A lysine on a β-strand lay at the centre of this site on the protein with UniProt accession Q9W197. The starting nanobody hydrogen-bonded to it through the backbone of CDR3, while CDR1 and CDR2 gathered around an arginine on a nearby helix. All structures and outcomes here were predicted by a model, and none was measured in an experiment.

Target sequence: RLRLQDIPALTQDHCRMRDPAEVERIINEFVIGGPERMQIVSDFDYTITKQRTEDGGAVPSSFGIFNACQSLPENFKAETDKLYHKYRPIEIDPHMPIAEKVQYMIEWWTKSGELTSGFPFDQSEIDQIASKYTHALRDRTHEFFADLQRLGIPTLVFSAGLGNSVVSVLRQANVLHPNVKVVSNFLQFRDGLLDGFQQPMIHTFNKNETVLNETSEYYDLVHTRDHIIVMGDSIGDADMASGVPASSHIMKIGFLFDHVEANMKKYMDTFDIVLVDDQTMDVPRTLLSLIEKQHKLNLE

Starting nanobody: EVQLVESGGGLVQPGGSLRLSCAASGFTFSPYYQIGWVRRAPGKGEELVAYIYPSSGNTWYADSVKGRFTISADISKNTAYLQMNSLRVEDTAVYYCARGSRLHWKSFGFDYWGQGTLVTVSS

This is the structural model for those sequences.
């Protein structure tokens, strides 16, 4: 059995755990099951991409990439900003019931779809802008996805952002291998014109099994691969795999970089591993290496 | 209905070349679809050889074939190709064309497969 003290990547000061014994237990279950029982569920924005560039510059969100396109109508950004200012306070309101928030999120996305309708749009602009950010992925992302492909581990990139941008960045970075699938909000076209977003809509409150259970492929996945690594940069990401059987083992990795002191307790209560100011894939990669090498040794 | 039809296999001597074709029907190439070539050699499992995203031209190659094989696509013909140069005896296999899509994880992420074409490299 592996001990945490023998795993250097997990003993670093920036690697925090509310319950190290539970992390150790899950790692050993993953090793017993091996790569064939593994799956990955990861957010995209600020989870696969960096929070900031090496020189301290901003990295745009997947919608930020779309909003930078020149072929959008002149007033498009102003109109989307009006929707943001109306609905964002509702989204983050700590007192409004979630059922009521859901209705406002549906309203927000419906109106956003109407704004994103009725004009031609050159999808290649997304690729042109996205190409600037293929090296704004976490360090060793290329190696992480190469390992996942080699090990045959199904990987879901689950994003409430814009899937067209997510796909473009990952594809151009040469990490969107056949085992990697993207579930997100995608642009819809009708007769050569934008026609809003494809259904179903993904928002803060349904980024979980509610959206995923609509596909038979996900159902088969969760019943054959019950060892899960979840990666996210926000509290809401921790629930992305909540539809798996109760017997499943889930390792939740949270990336924390903003307002670290203020957010630490909430992140520690939510994620099994909290990585402070870590812009790499080194901890997830270490887990994969242990799963492969120790499982193989156990079979020998 | 989605179909993938391979052609171009055959017998070739070591150092020779072959060009495999994969004619796709029932779907058009979009940013979400990749076309891959998977081979199965006698007594071995399946190996992903190469894939392409036809709409963007992004490609990937296994280390075993890098520098010798080239994958390409012709969108107007809805067809992908695998140019195999400097062939070796260990390249002998049945080569399958396969489609990867956004929502399929089984079979290494490929949801539709061709029937395969045999490539034999021997003197």
């Amino acid at each position: 059995r592996l001990r945490l003290q023998d795993i250097p990547a997990l003993t670093q000061d920036h690697c925090r755990m509310r319950d190290p014994a539970e992390v150790e237990r899950i790692i050993n279950e993953f090793v017993i099951g091996g790569p064939e029982r593994m799956q990955i569920v990861s957010d995209f924005d600020y989870t696969i991409t960096k929070q900031r560039t090496e020189d301290g510059g901003a990295v745009p969100s997947s919608f930020g990439i779309f909003n930078a396109c020149q072929s959008l109508p002149e007033n498009f950004k102003a109109e989307t900003d009006k929707l943001y200012h109306k609905y964002r306070p509702i989204e983050i309101d700590p007192h409004m019931p979630i059922a009521e928030k859901v209705q406002y999120m549906i309203e927000w996305w419906t109106k956003s779809g109407e704004l994103t309708s009725g004009f031609p749009f050159d999808q290649s602009e997304i690729d042109q802008i996205a190409s600037k950010y293929t090296h704004a992925l976490r360090d060793r992302t290329h190696e992480f996805f190469a390992d996942l492909q080699r090990l045959g581990i199904p990987t879901l990139v689950f994003s409430a952002g814009l899937g067209n941008s997510v796909v473009s960045v990952l594809r151009q970075a040469n990490v969107l291998h056949p085992n990697v699938k993207v579930v997100s909000n995608f642009l819809q076209f009708r007769d050569g014109l934008l026609d809003g977003f494809q259904q179903p809509m993904i928002h803060t409150f349904n980024k979980n099994e509610t959206v995923l259970n609509e596909t038979s492929e996900y159902y088969d996945l969760v019943h054959t691969r019950d060892h899960i690594i979840v990666m996210g940069d926000s509290i809401g990401d921790a629930d992305m795999a909540s539809g798996v059987p109760a017997s499943s083992h889930i390792m939740k990795i949270g990336f924390l970089f903003d307002h670290v002191e203020a957010n630490m307790k909430k992140y520690m209560d939510t994620f099994d591993i909290v990585l402070v100011d870590d812009q790499t894939m080194d901890v997830p990669r270490t887990l994969l290496s242990l799963i492969e090498k120790q499982h193989k040794l156990n079979l020998e | 209905e989605v179909q993938l039809v391979e052609s171009g296999g055959g017998l070739v001597q070591p150092g020779g070349s072959l060009r495999l074709s994969c004619a796709a029907s029932g779907f058009t190439f979009s940013p979400y679809y990749q076309i891959g070539w998977v081979r199965r050699a006698p007594g071995k499992g399946e190996e992903l050889v190469a894939y392409i995203y036809p709409s963007s031209g992004n490609t990937w190659y296994a280390d075993s074939v890098k520098g010798r094989f080239t994958i390409s696509a012709d969108i107007s013909k809805n067809t992908a190709y695998l140019q195999m140069n400097s062939l070796r005896v260990e390249d002998t296999a049945v080569y399958y064309c396969a489609r990867g899509s956004r929502l399929h994880w089984k079979s290494f992420g490929f949801d539709y497969w061709g029937q395969g074409t045999l490539v034999t490299v021997s003197s």

Residues are numbered sequentially along each chain, not by an antibody scheme. Every mutation was in the nanobody, and each mutant was compared with the parent sequence, meaning the best design up to that point.

## L103T

Leu103 in CDR3 only grazed the target's Lys181, Val183 and Glu217. Changing it to threonine reduced predicted binding. The mutant could not be placed reliably on the target, so its contacts offered no explanation, though a polar hydroxyl may have been unwelcome beside Val183.

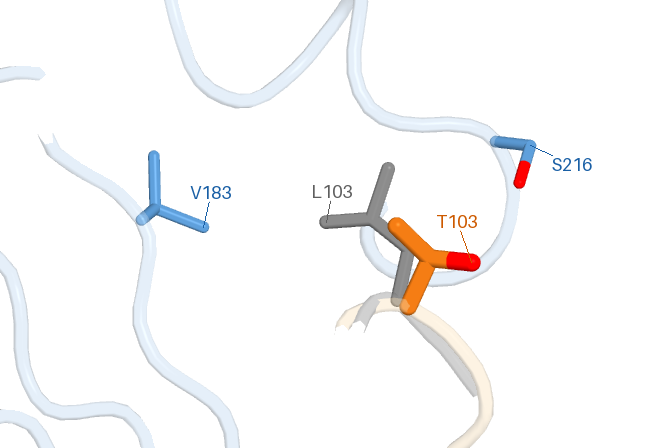
L103T, with the old side chain in gray, the new one in orange and the target's Val183 and Ser216 in blue. In every panel, a dashed line is a polar contact in that particular model; a bond that most other predictions lack is treated as absent in the text.

## H104K

His104 in CDR3 rested against the target's Glu217 and hydrogen-bonded through its backbone to Lys181. With lysine here, predicted binding was essentially unchanged, and the parent sequence was kept. Lys104 preserved both contacts and added a backbone hydrogen bond to Glu217, while the nanobody's Lys106 lost its salt bridge to the target's Asp220. Bonding through the main chain probably made the side chain less important.

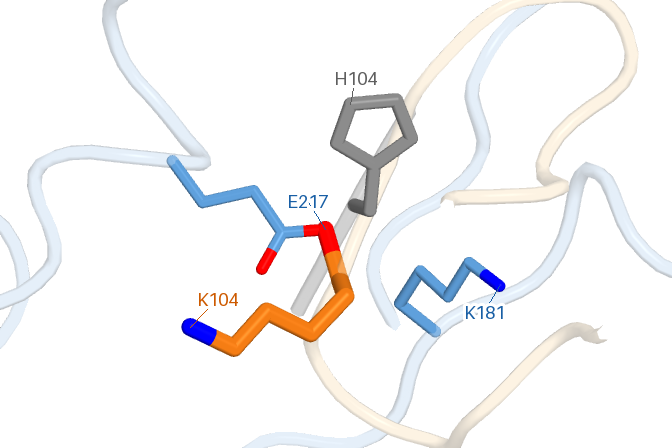
H104K beside the target's Lys181 and Glu217.

## L103V

Leu103, in light contact with the target's Lys181, Val183 and Glu217, was next replaced by valine. Predicted binding improved, and the mutant became the parent sequence. Val103 only brushed the target strand from Lys181 to Val183, and the nanobody's Trp105 gained contact with the target's Thr155. Valine has nearly the shape of threonine, with a methyl in place of the hydroxyl, so the position seemed to prefer a side chain both compact and nonpolar.

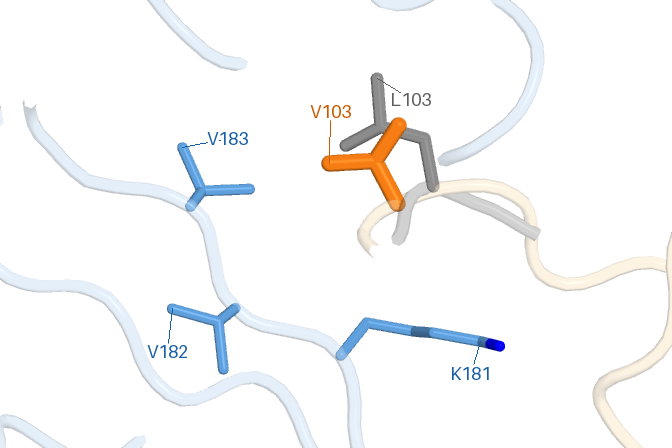
L103V with the target's Lys181, Val182 and Val183.

## Y32N

Tyr32 in CDR1 lay against the target's Val167 and Phe186 and hydrogen-bonded to Asn164. Asparagine left predicted binding about the same and was not adopted. Asn32 scarcely reached Val167 and Phe186, while the nanobody's Arg102 shifted from Phe186 to the target loop spanning Leu176 to Pro178. Either the ring contributed little or this rearrangement made up for it.

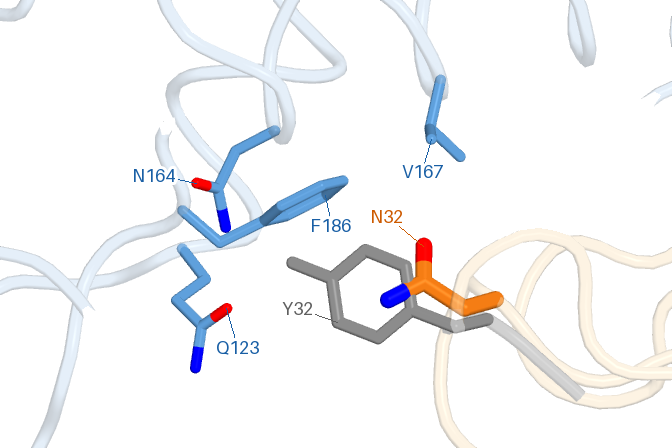
Y32N near the target's Gln123, Asn164, Val167 and Phe186.

## W105M

Methionine replaced Trp105 of CDR3, which had nestled among the target's Pro154, Thr155, Leu156, Lys181 and Leu221. Predicted binding was sharply reduced, so tryptophan stayed. No dependable binding arrangement emerged for the mutant. A thin, flexible methionine probably could not cover this largely nonpolar patch as the broad indole ring had.

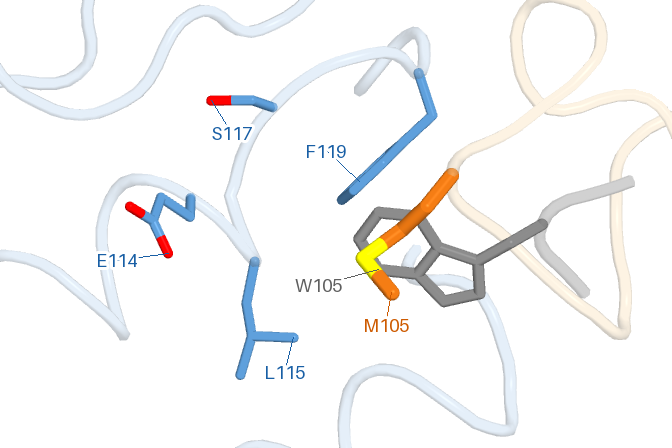
W105M, with the old binder overlaid on the new pose and the target's Glu114, Leu115, Ser117 and Phe119 drawn.

## Y53H

Tyr53 in CDR2 pressed against the target's Arg171 and Leu176 and hydrogen-bonded to the Leu176 backbone. Substituting histidine greatly reduced predicted binding, and the mutation was dropped. The nanobody's position became uncertain. The smaller, more polar ring was likely unable to supply both the packing and the reach of tyrosine with its hydroxyl.

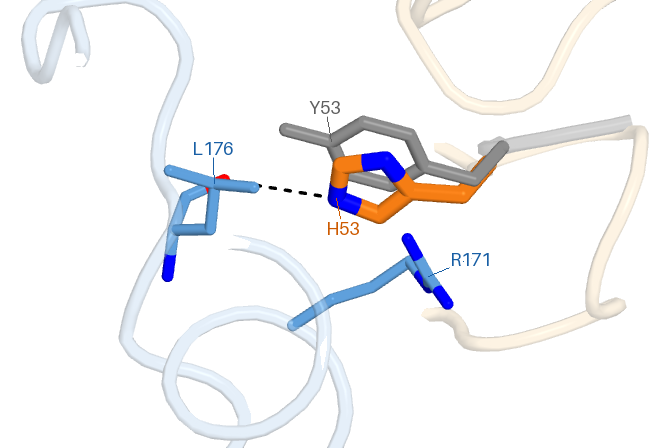
Y53H next to the target's Arg171 and Leu176.

## F108W

Phe108 in CDR3 made only glancing contact with the target's Pro178. With tryptophan in its place, predicted binding improved greatly, and F108W joined L103V in the parent sequence. Trp108 settled against the target's Pro154, Thr155, Asn179, Lys181, Tyr218, Leu221 and Val222 and hydrogen-bonded to the Asn179 backbone. The gain plausibly came from seating a large ring between strand and helix, on the patch that the nanobody's Trp105 also used.

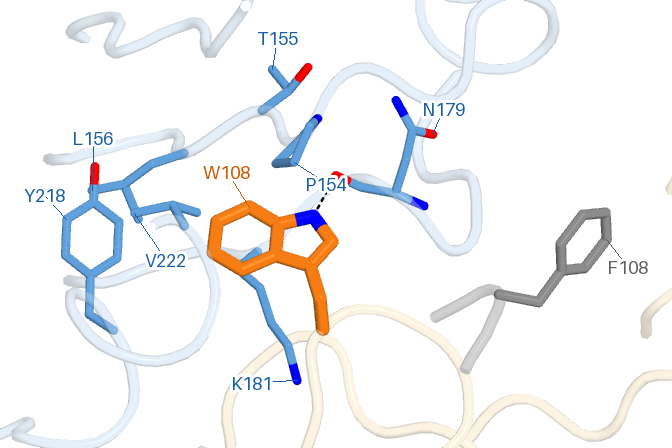
F108W, with the old binder overlaid on the new pose, among the target's Pro154, Thr155, Leu156, Asn179, Lys181, Tyr218 and Val222.

## S101Q

Ser101 in CDR3, whose backbone hydrogen-bonded to the target's Lys181, was changed to glutamine. The result was a large reduction in predicted binding, and serine was retained. The modelled complex was too uncertain to interpret. Glutamine could in principle make the same backbone bond, so its extra length may have crowded the interface or distorted the loop.

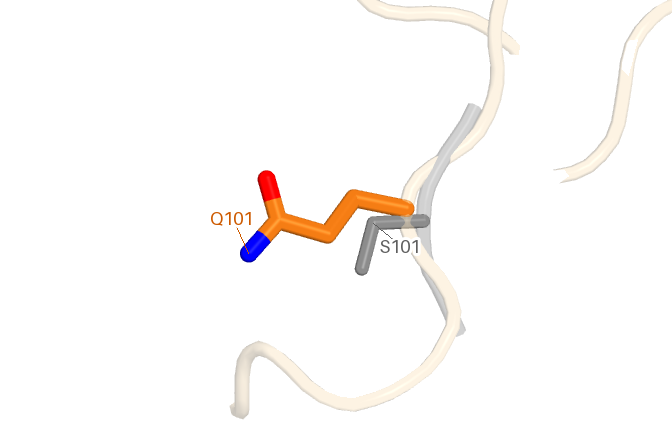
S101Q, with the old binder overlaid on the new pose and no target residue near enough to draw.

## S56Q

Ser56 in CDR2 touched the target's Arg171 and formed a hydrogen bond with it. Glutamine here made no appreciable difference to predicted binding, and the parent sequence stood. Gln56 still leaned on Arg171 but without the hydrogen bond, and the nanobody's Tyr51 gained one to the backbone of the target's Leu176. The serine's bond thus appeared dispensable.

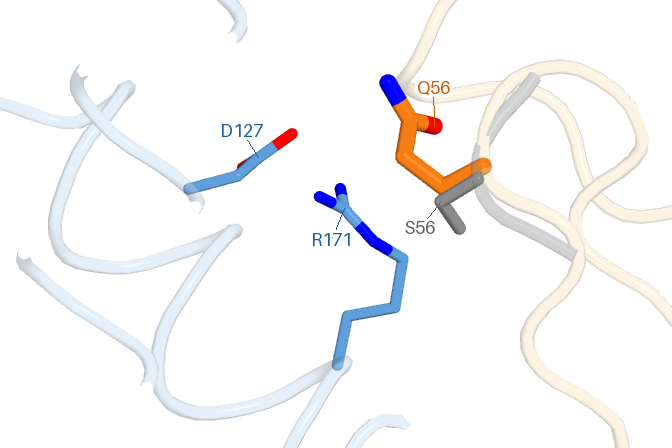
S56Q with the target's Asp127 and Arg171.

## N58L

Asn58, also in CDR2, lay against the target's Arg171 and hydrogen-bonded to it. Predicted binding was reduced when it became leucine, so asparagine remained. Leu58 contacted the target's Arg171 and Gln172 without a hydrogen bond, and the nanobody's Ser56 lost its hold on Arg171. A purely nonpolar side chain probably suited this polar corner poorly.

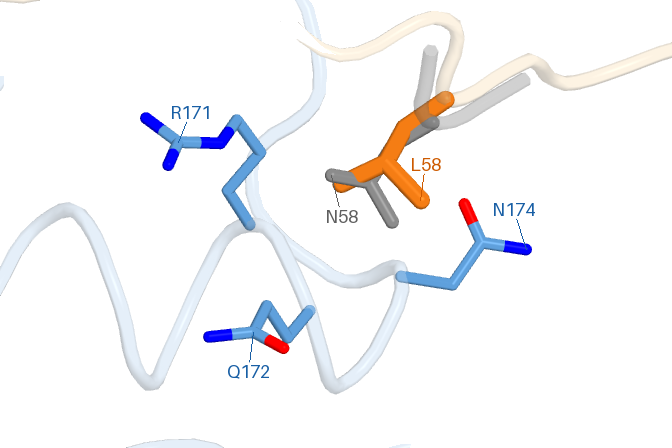
N58L beside the target's Arg171, Gln172 and Asn174.

## R102V

Arg102 in CDR3 stretched over the target's Leu176 and Pro178, hydrogen-bonded to the backbones of Pro178 and Val180, and paired main chain to main chain with Val182. Its positive charge sat near that of the target's Lys181. Valine improved predicted binding and was carried forward with L103V and F108W. Val102 kept the main-chain pairing and fitted against Leu176 and Val182. Relief of charge repulsion, together with a nonpolar side chain suited to strands, likely outweighed the lost hydrogen bonds.

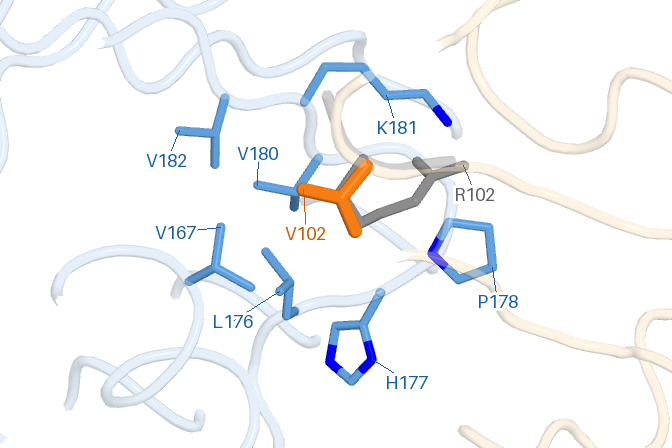
R102V amid the target's Val167, Leu176, His177, Pro178, Val180, Lys181 and Val182.

## W108F

Trp108, now surrounded by the target's Pro154, Thr155, Leu156, Lys181, Tyr218, Leu221 and Val222, was returned to phenylalanine. Predicted binding was roughly unchanged, and the parent sequence kept tryptophan. Phe108 held the same patch except for Leu156 and Leu221, although earlier it had merely brushed Pro178. The only other sequence difference from that earlier design was R102V, which may have let CDR3 seat either ring.

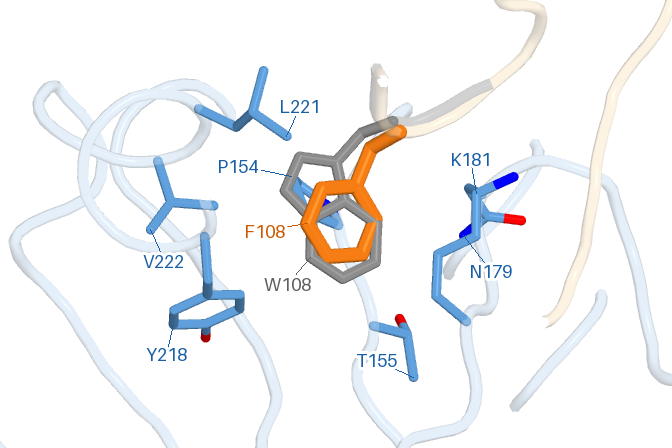
W108F among the target's Pro154, Thr155, Asn179, Lys181, Tyr218, Leu221 and Val222.

## Y51N

Tyr51 in CDR2 covered the target's His177 and Pro178 and hydrogen-bonded to His177. Predicted binding held steady with asparagine, which was not taken forward. Asn51 retained only a faint contact with Pro178, but the nanobody's Trp60 came to rest on His177 and may have stood in for the missing ring.

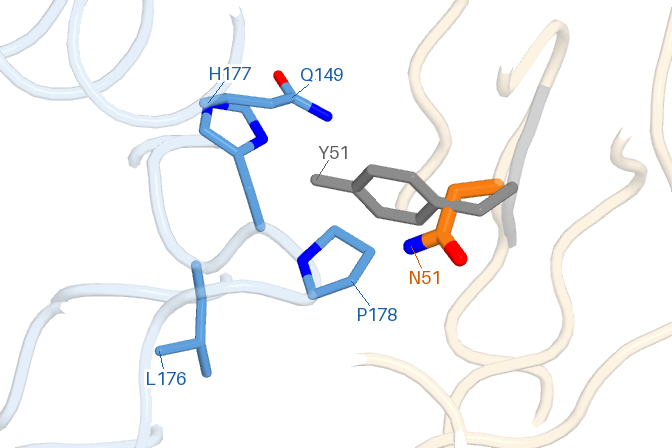
Y51N near the target's Gln149, Leu176, His177 and Pro178.

## V102E

Val102, which sat against the target's Leu176 and Val182 and paired with the Val182 backbone, was changed to glutamate. This reduced predicted binding by a wide margin, and valine was kept. Glu102 maintained those contacts, reached the target's Val167 and even formed a salt bridge with Arg171, so its contacts alone did not explain the loss. Burying a carboxylate among nonpolar residues probably cost more than the salt bridge returned, consistent with valine also outperforming arginine.

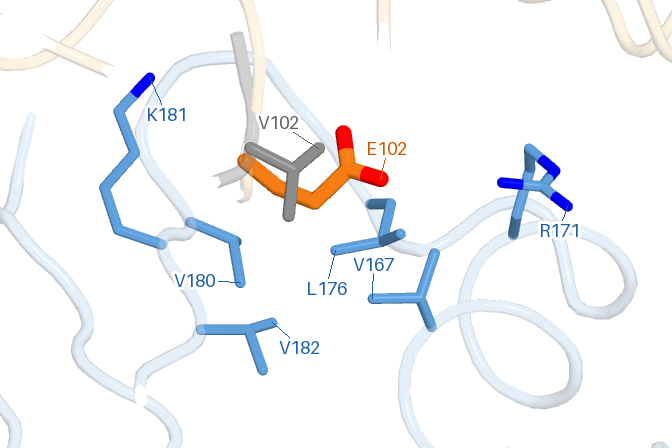
V102E with the target's Val167, Arg171, Leu176, Val180, Lys181 and Val182.

## The final design and what the predictions favored

The best design overall was L103V/F108W/R102V. Its predicted binding was greatly improved over the start, and its interface was modelled with confidence.

Final nanobody: EVQLVESGGGLVQPGGSLRLSCAASGFTFSPYYQIGWVRRAPGKGEELVAYIYPSSGNTWYADSVKGRFTISADISKNTAYLQMNSLRVEDTAVYYCARGSVVHWKSWGFDYWGQGTLVTVSS

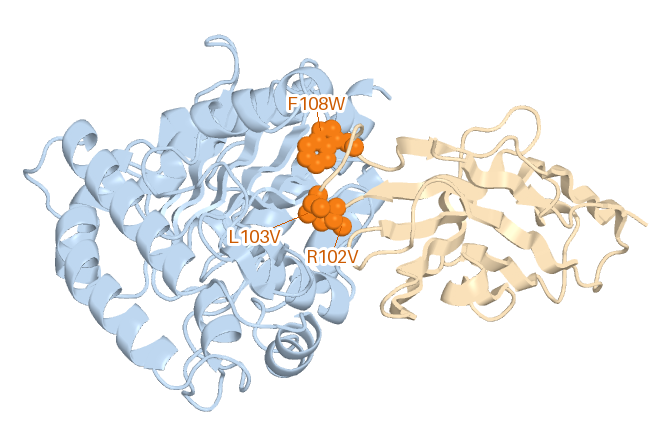
The whole final complex, with the target in pale blue, the nanobody in pale orange and the side chains that differ from the start as orange spheres.

The predictions favored a CDR3 whose backbone bonded to the target's Lys181 and Val182, with a small serine at 101 and compact, nonpolar valines at 102 and 103. They also favored large rings on the target patch around Pro154, Tyr218 and Leu221: tryptophan at 105, and tryptophan at 108, where phenylalanine did as well only once Val102 was present. In CDR2, the surface around the target's Arg171 and Leu176 was best served by tyrosine at 53 and a polar asparagine at 58.

Nanobody positions 32, 51, 56 and 104 each tolerated the one substitution tried. The choices to avoid, by these predictions, were a charge of either sign at 102, a polar threonine at 103, a long glutamine at 101, a nonpolar leucine at 58, and smaller stand-ins for Tyr53 or Trp105.